# Recognition of an arsenate reductase by a nanobody

The target was arsenate reductase from a Porticoccaceae bacterium, possibly one domain of it: MDYIYGIKTCDKVKKAVSWLQNNGVEYQYVDLRSKTFDNSKVDDWLRQVGSEQLLNKKSRTWRNLDESITSNIQDSHILSLLVEYPTLIKRPILESSDKLIIDFDEEKYLTFYTKKR

The starting binder was a nanobody of 116 residues: QVQLVESGGGLVQPGGRLRLSCAASGFTFSTYVMQWYRQSPGTERELVAAILPKGGAADYGDSVKGRFTISRDNAKTTVYLEMNSLKPEDTATYYCSARNNYDEYWGRGTQVTVSS

Predicted structure:
């Protein structure tokens, strides 16, 4: 089972879901702000790809954070920030088995689903 | 019993064209990614083309892009490869493959030879 993690109102998440639906790819949508979302997934993603790949520094949430937090951020605090502010997570995240694709890129999705995995 | 049966291979002159077919049975064809691979002696199989289950999106190997077209007919459970502007380096055994997250099936292959 493949999973798309995101926030429903995000344009890139909508594009990814539409792309999967239009091409007949099986997936399950998981909302990052859902009360049932398992935040241990965020820790797993951080370990797998690192904070540089996962942290959305282009978000309004990031720009509104206190400079003392953003200028002095350490790995031990990143997980807590992402859990408290899900909009700091780059999205969508496509998870298939043990592989992740961060952000939506139509060519990356096409290559992922058309080549041998 | 899953079957993938390729046909339409043969000998053709450089610049010629061929149309390969792969008839599928024994699985739910419309939910699988369909692919064409090729292999020459002494080399690994290389992906030639792939088409997603609904037929709206396809991808190609760099060496065949613009010359080959993959398509599928889900009602006939058949995938096709239209090969145009054939070159000697396209000479290979062409294999049909069906894949999803759980299963991968292969045909026995059909020979394409491009030679003057």
């Amino acid at each position: 089972m493949d999973y798309i993690y995101g926030i429903k109102t995000c344009d890139k998440v909508k594009k990814a879901v539409s792309w999967l639906q239009n091409n007949g790819v099986e997936y399950q949508y998981v909302d990052l702000r859902s009360k049932t979302f398992d935040n241990s997934k965020v820790d797993d993603w951080l370990r797998q790809v690192g904070s540089e790949q996962l942290l959305n520094k282009k978000s309004r949430t990031w720009r509104n954070l206190d400079e003392s937090i953003t200028s002095n951020i350490q790995d031990s605090h990143i997980l807590s920030l992402l859990v408290e502010y899900p909009t700091l997570i780059k999205r969508p995240i496509l998870e298939s088995s043990d592989k992740l694709i961060i952000d939506f890129d139509e060519e990356k999705y096409l290559t992922f689903y058309t080549k041998k995995r | 019993q899953v079957q993938l049966v390729e046909s339409g291979g043969g000998l053709v002159q450089p610049g010629g064209r061929l149309r390969l077919s792969c008839a599928a049975s024994g699985f739910t064809f419309s939910t699988y990614v369909m692919q064409w691979y090729r292999q020459s002696p002494g080399t690994e199989r290389e992906l030639v083309a792939a088409i997603l289950p609904k037929g709206g999106a396809a991808d190609y190997g760099d060496s065949v892009k613009g010359r080959f077209t993959i398509s599928r007919d889900n009602a006939k459970t058949t995938v096709y490869l239209e090969m145009n502007s054939l070159k000697p380096e396209d000479t290979a055994t062409y294999y049909c493959s069906a894949r999803n997250n759980y299963d991968e099936y292969w045909g026995r292959g059909t020979q394409v030879t491009v030679s003057s």

The site comprised the target's helical residues Trp19, Asn22, Asn23, Leu110, Thr111, Tyr113 and Thr114, strand residues Asp2 and Ser96, and loop residues Met1, Gly24 and Lys115 to Arg117. The nanobody's CDR2 loop faced the helices, while CDR3 reached the ends of the target chain. Numbering is sequential along each chain and follows no antibody scheme.

All structures were computer models, and the effects on binding were predicted from those models, not measured. Each step made one nanobody mutation in the reference, the best design so far, and only improvements were kept.

## 1. Proline 53 to glycine

Changing proline 53 to glycine in CDR2 was predicted to weaken binding. The proline ring had rested against target Gly24, and the variant could not be placed reliably. Glycine removes both that ring and its restraint on the backbone, so the loop may have lost contact and shape together.

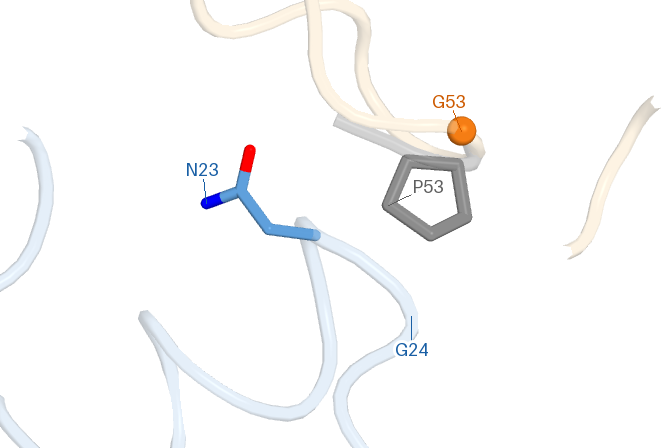
Proline 53 to glycine near target Asn23 and Gly24, with the old side chain gray, the new one orange and target residues blue. Only one of the repeated predictions is pictured each time, with dashes for its possible hydrogen bonds; the text follows the consensus of the predictions, so the two can differ.

## 2. Lysine 54 to glycine

Predicted binding was essentially unchanged by lysine 54 to glycine. This CDR2 lysine had hydrogen-bonded to the backbone of target Gln21 and lain against Asn23 and Gly24. Glycine instead formed a main-chain hydrogen bond with the Asn23 backbone, which perhaps offset the loss. Lys54 stayed in the reference.

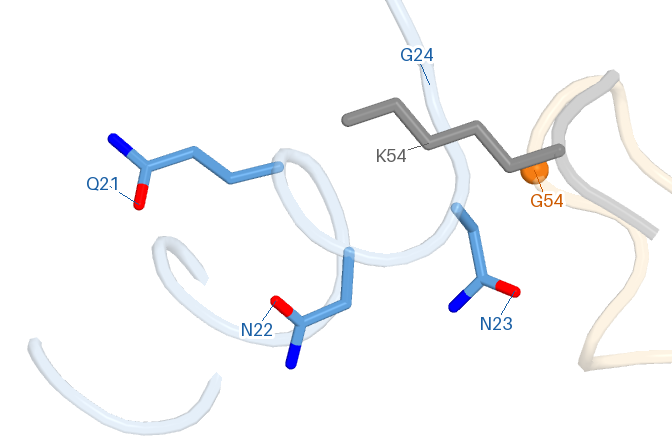
Lysine 54 to glycine beside target Gln21, Asn22, Asn23 and Gly24.

## 3. Leucine 52 to threonine

The mutation of leucine 52 to threonine was predicted to weaken binding. In CDR2, Leu52 had nestled among target Trp19, Asn23, Leu110, Tyr113 and Thr114, a largely nonpolar patch. The variant's position was uncertain, but the shorter, more polar threonine would probably cover this surface poorly.

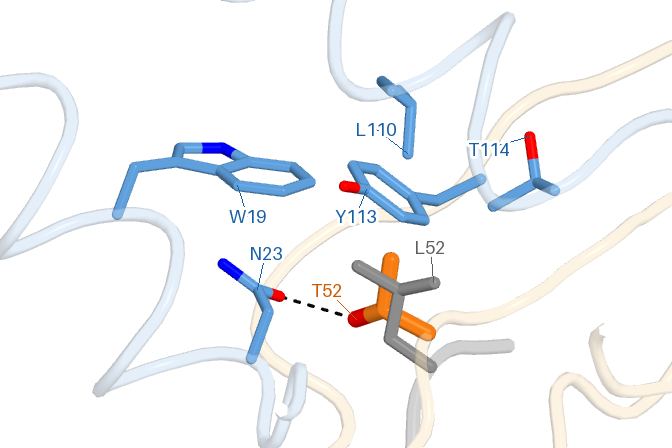
Leucine 52 to threonine among target Trp19, Asn23, Leu110, Tyr113 and Thr114.

## 4. Arginine 99 to lysine

Arginine 99 to lysine, in CDR3, made no appreciable difference to predicted binding and was not kept. Arginine had hydrogen-bonded to the backbone of target Tyr113 and Lys115 and leaned on Lys116, whereas lysine only grazed Arg117. The contacts do not explain why this loss cost so little.

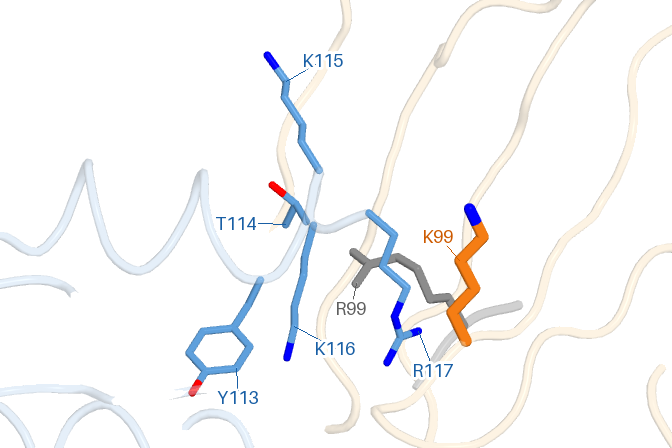
Arginine 99 to lysine near target residues Tyr113 to Arg117.

## 5. Alanine 58 to threonine

With alanine 58 to threonine, predicted binding stayed about level, so alanine was retained. This CDR2 residue had only brushed target Leu110, and such a peripheral position may have room for a larger side chain. The variant's placement was too uncertain to confirm this.

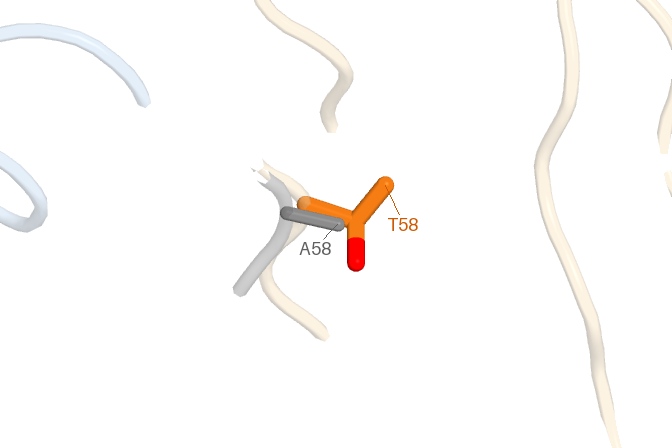
Alanine 58 to threonine, with no target residue close enough to be drawn.

## 6. Asparagine 101 to serine

Asparagine 101 to serine left predicted binding much as it was. Both residues hydrogen-bonded from CDR3 to target Asp2. An amide and a hydroxyl can each donate to a carboxylate, which probably made them interchangeable here. The reference kept Asn101.

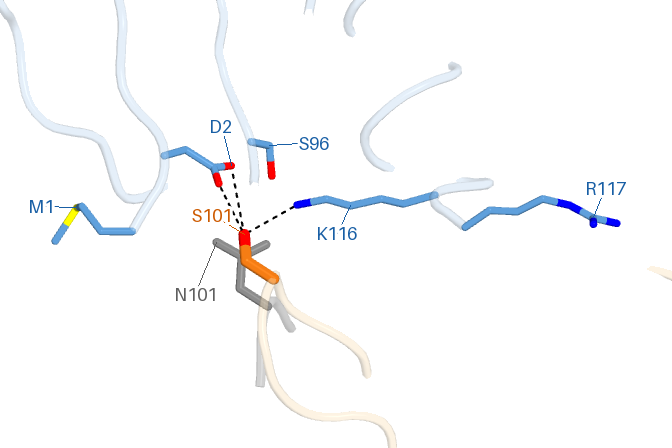
Asparagine 101 to serine near target Met1, Asp2, Ser96, Lys116 and Arg117.

## 7. Leucine 52 to alanine

Weaker binding was predicted for leucine 52 to alanine. No dependable binding geometry emerged, but a methyl group could hardly span the patch between target Trp19 and Leu110 as leucine had. Since alanine is also nonpolar, the result suggested that size mattered.

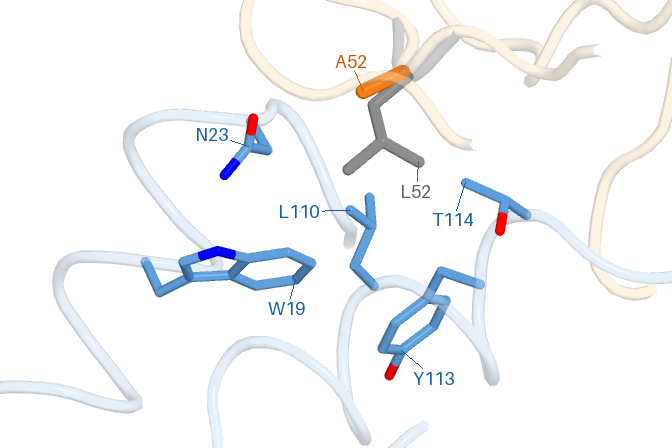
Leucine 52 to alanine, laid onto the earlier design's pose, among target Trp19, Asn23, Leu110, Tyr113 and Thr114.

## 8. Alanine 50 to leucine

Changing alanine 50 to leucine was predicted to weaken binding. The methyl group of this CDR2 alanine had sat against target Thr114, and the variant found no well-defined fit. Leucine probably needed more space than the gap allowed.

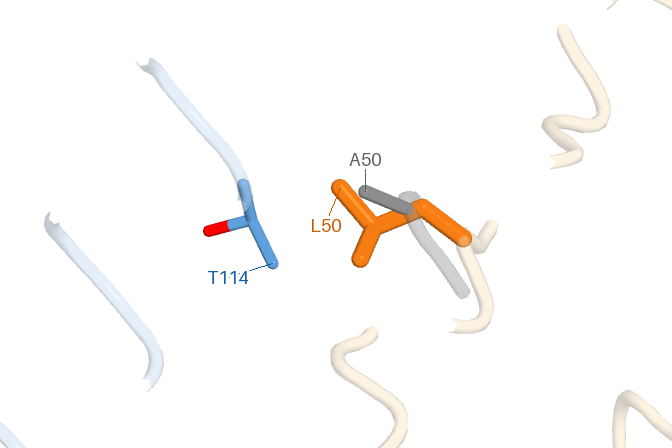
Alanine 50 to leucine facing target Thr114.

## 9. Glutamate 104 to glutamine

Glutamate 104 to glutamine was predicted to strengthen binding, and the variant became the reference. The CDR3 glutamate had made only glancing contact with target Lys116, and glutamine had no persistent partner on the target. These contacts do not account for the gain, especially as an acid near a lysine would ordinarily seem favorable.

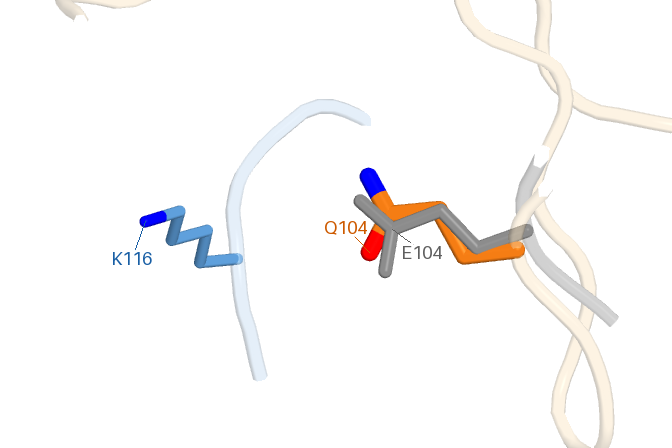
Glutamate 104 to glutamine near target Lys116.

## 10. Leucine 52 to aspartate

In the reference now carrying Gln104, leucine 52 to aspartate was predicted to weaken binding greatly. The variant could not be positioned with any certainty. Aspartate is branched like leucine, but shorter and charged, and shedding its water to lie against target Trp19, Leu110 and Tyr113 would probably be costly.

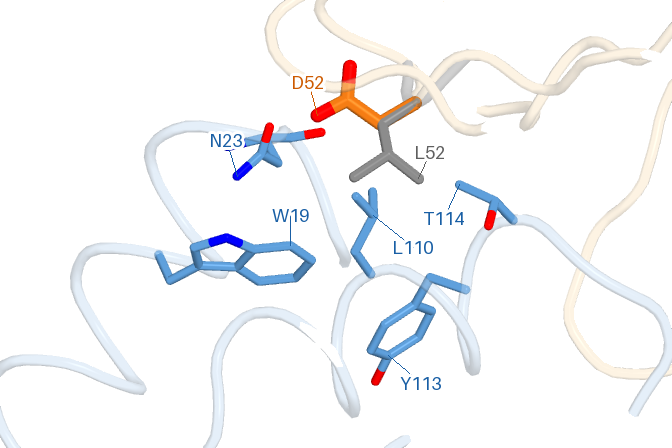
Leucine 52 to aspartate, laid onto the earlier design's pose, among target Trp19, Asn23, Leu110, Tyr113 and Thr114.

## 11. Leucine 52 to threonine with Gln104

Repeated in this reference, leucine 52 to threonine brought a large drop in predicted binding. Again no reliable arrangement replaced leucine's contacts with the target's nonpolar patch. Whatever Gln104 contributed, it did not appear to make up for their loss.

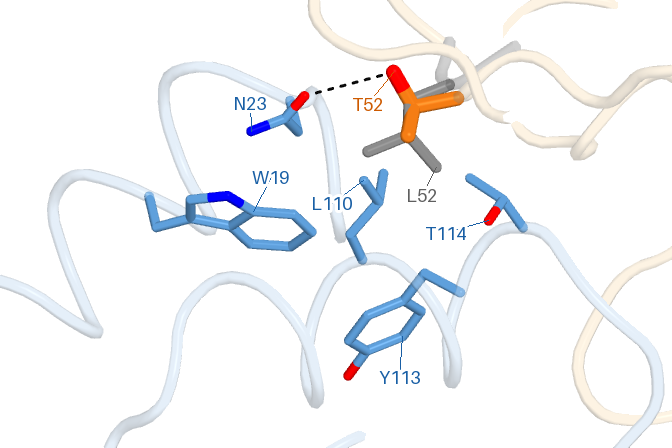
Leucine 52 to threonine among target Trp19, Asn23, Leu110, Tyr113 and Thr114.

## 12. Lysine 54 to proline

Lysine 54 to proline was predicted to weaken binding. Lysine's contacts with target Gln21, Asn23 and Gly24 gave way to an unresolved interface. Since glycine had been tolerated, losing the lysine side chain was an unlikely cause. Proline lacks a backbone NH and restricts the chain, and either feature could have hindered the approach to target Asn23.

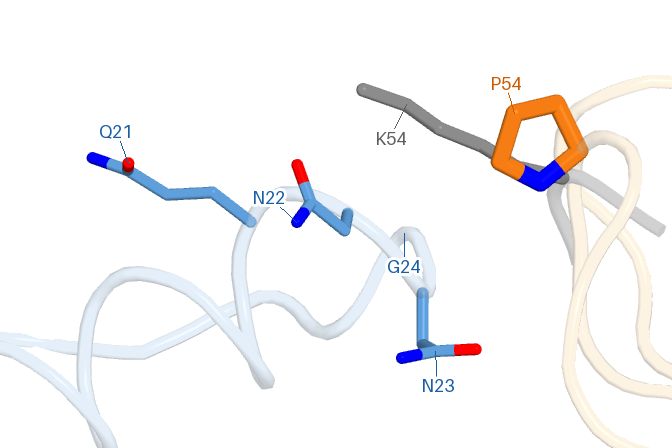
Lysine 54 to proline beside target Gln21, Asn22, Asn23 and Gly24.

## 13. Leucine 52 to phenylalanine

Much weaker binding was predicted for leucine 52 to phenylalanine. The variant's geometry was doubtful, but the broad, rigid ring may not have fitted where leucine lay between target Trp19, Leu110 and Tyr113. Together with the smaller and polar replacements, this suggested that the patch selected for shape as well as hydrophobicity.

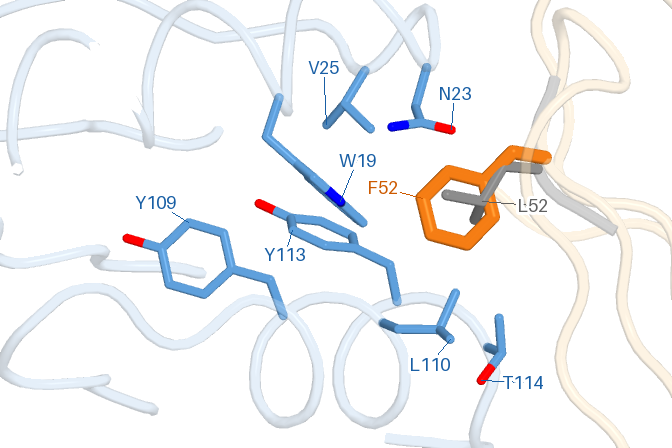
Leucine 52 to phenylalanine among target Trp19, Asn23, Val25, Tyr109, Leu110, Tyr113 and Thr114.

## 14. Alanine 50 to leucine with Gln104

On this background, alanine 50 to leucine was predicted to weaken binding sharply. Alanine's close contact with target Thr114 was again replaced by an uncertain fit. The same direction in both references supported the idea of a tight space.

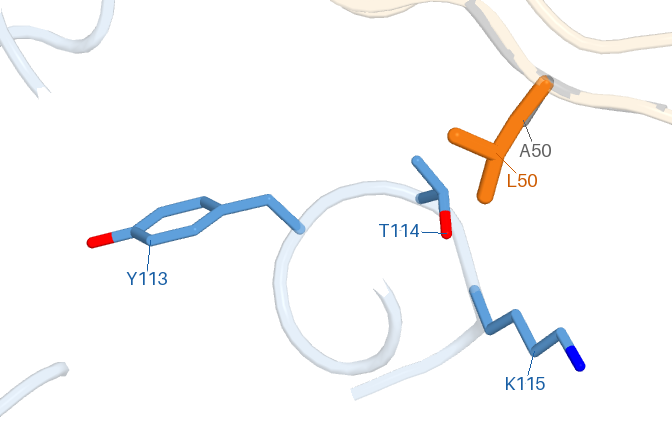
Alanine 50 to leucine, laid onto the earlier design's pose, near target Tyr113, Thr114 and Lys115.

## 15. Lysine 54 to tyrosine

Predicted binding weakened with lysine 54 to tyrosine. No trustworthy contacts replaced those with target Gln21, Asn23 and Gly24. Flexible lysine can bend aside and glycine needs no room, whereas a bulky ring may have held the loop away from this edge of the site.

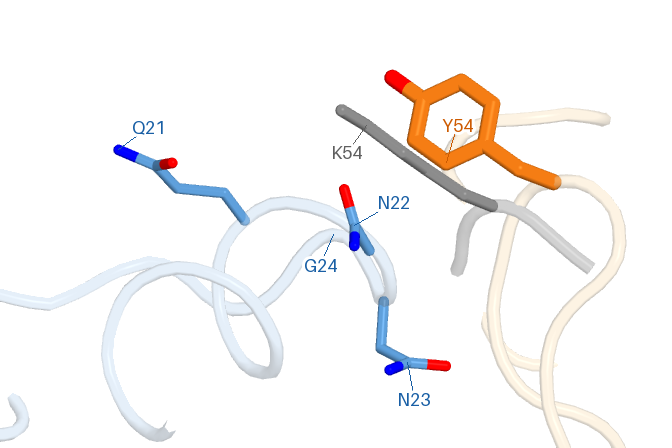
Lysine 54 to tyrosine beside target Gln21, Asn22, Asn23 and Gly24.

## 16. Proline 53 to threonine

Proline 53 to threonine was predicted to weaken binding substantially, and the variant's placement was unclear. Threonine has roughly proline's bulk, yet it lacks the ring that met target Gly24. As with glycine, the loss of that ring and its backbone restraint was a plausible cause.

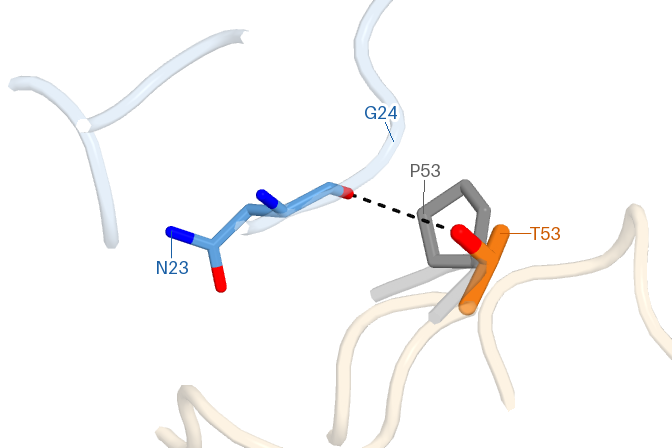
Proline 53 to threonine near target Asn23 and Gly24.

## 17. Glycine 56 to lysine

Glycine 56 to lysine was predicted to strengthen binding greatly, and it joined Gln104 in the reference. This CDR2 glycine had skimmed target Asn23, while lysine lightly touched both Asn22 and Asn23. A long side chain with a polar tip suits such amide neighbors, but contacts this light do not explain the size of the gain.

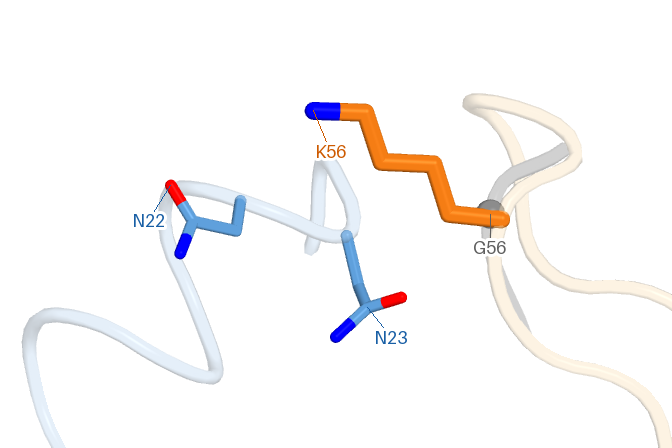
Glycine 56 to lysine near target Asn22 and Asn23.

## 18. Lysine 54 to threonine

Lysine 54 to threonine was predicted to strengthen binding and was kept. Lysine's contacts with target Gln21 and Gly24 were lost. Threonine hydrogen-bonded to the Asn22 backbone and lay against Asn23, with which it also formed the backbone-to-backbone bond seen with glycine. Nanobody Lys56 gained a hydrogen bond to target Asn22 as well. A compact hydroxyl-bearing residue may have allowed a close approach while adding contacts that glycine could not, although it was tested only alongside Lys56.

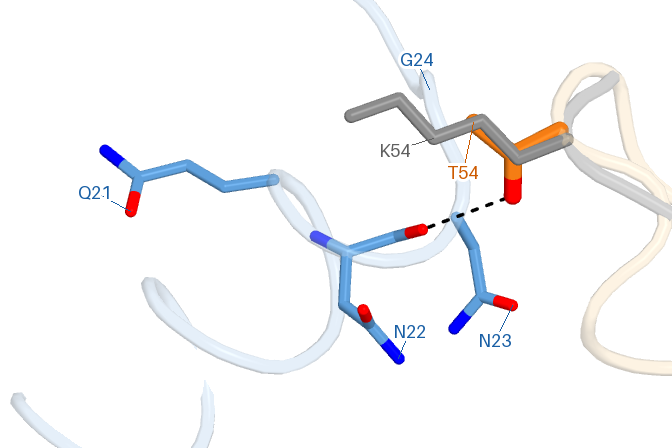
Lysine 54 to threonine beside target Gln21, Asn22, Asn23 and Gly24.

## The resulting design

The best design combined glutamate 104 to glutamine, glycine 56 to lysine and lysine 54 to threonine: QVQLVESGGGLVQPGGRLRLSCAASGFTFSTYVMQWYRQSPGTERELVAAILPTGKAADYGDSVKGRFTISRDNAKTTVYLEMNSLKPEDTATYYCSARNNYDQYWGRGTQVTVSS

It was predicted to bind far more strongly than the starting nanobody, and its interface was modelled with confidence.

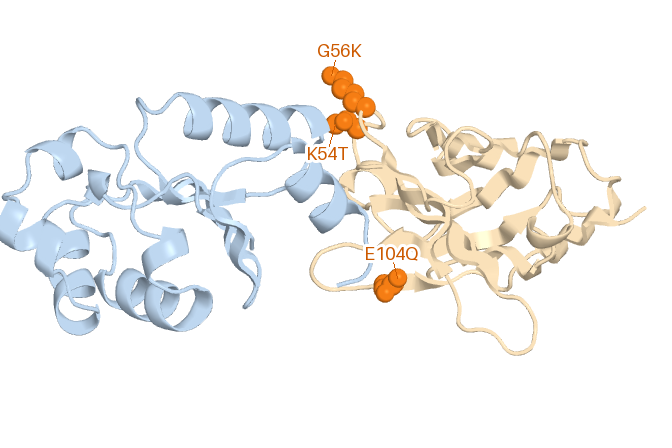
The final complex, with the target pale blue, the nanobody pale orange and the side chains that differ from the start as orange spheres.

## What the target asks of a binder

The predictions favored a closely fitted CDR2 core: leucine at 52 on the patch around target Trp19, Leu110 and Tyr113, proline at 53 against target Gly24, and small alanine at 50 against target Thr114. Beside this core they favored polar partners for target Asn22 and Asn23, supplied by compact threonine at 54, lysine at 56 and the backbone of nanobody Ala57.

CDR3 appeared more tolerant. Asparagine or serine at 101 served target Asp2, arginine and lysine fared alike at 99, and glutamine was preferred to glutamate at 104 for unclear reasons. Nanobody Gln35, Leu47, Asp59 and Tyr102 also contacted the target but were never varied.

The predictions argued against smaller, polar, charged or aromatic replacements at nanobody position 52, added bulk at 50, loss of the proline at 53, and proline or a large ring at 54.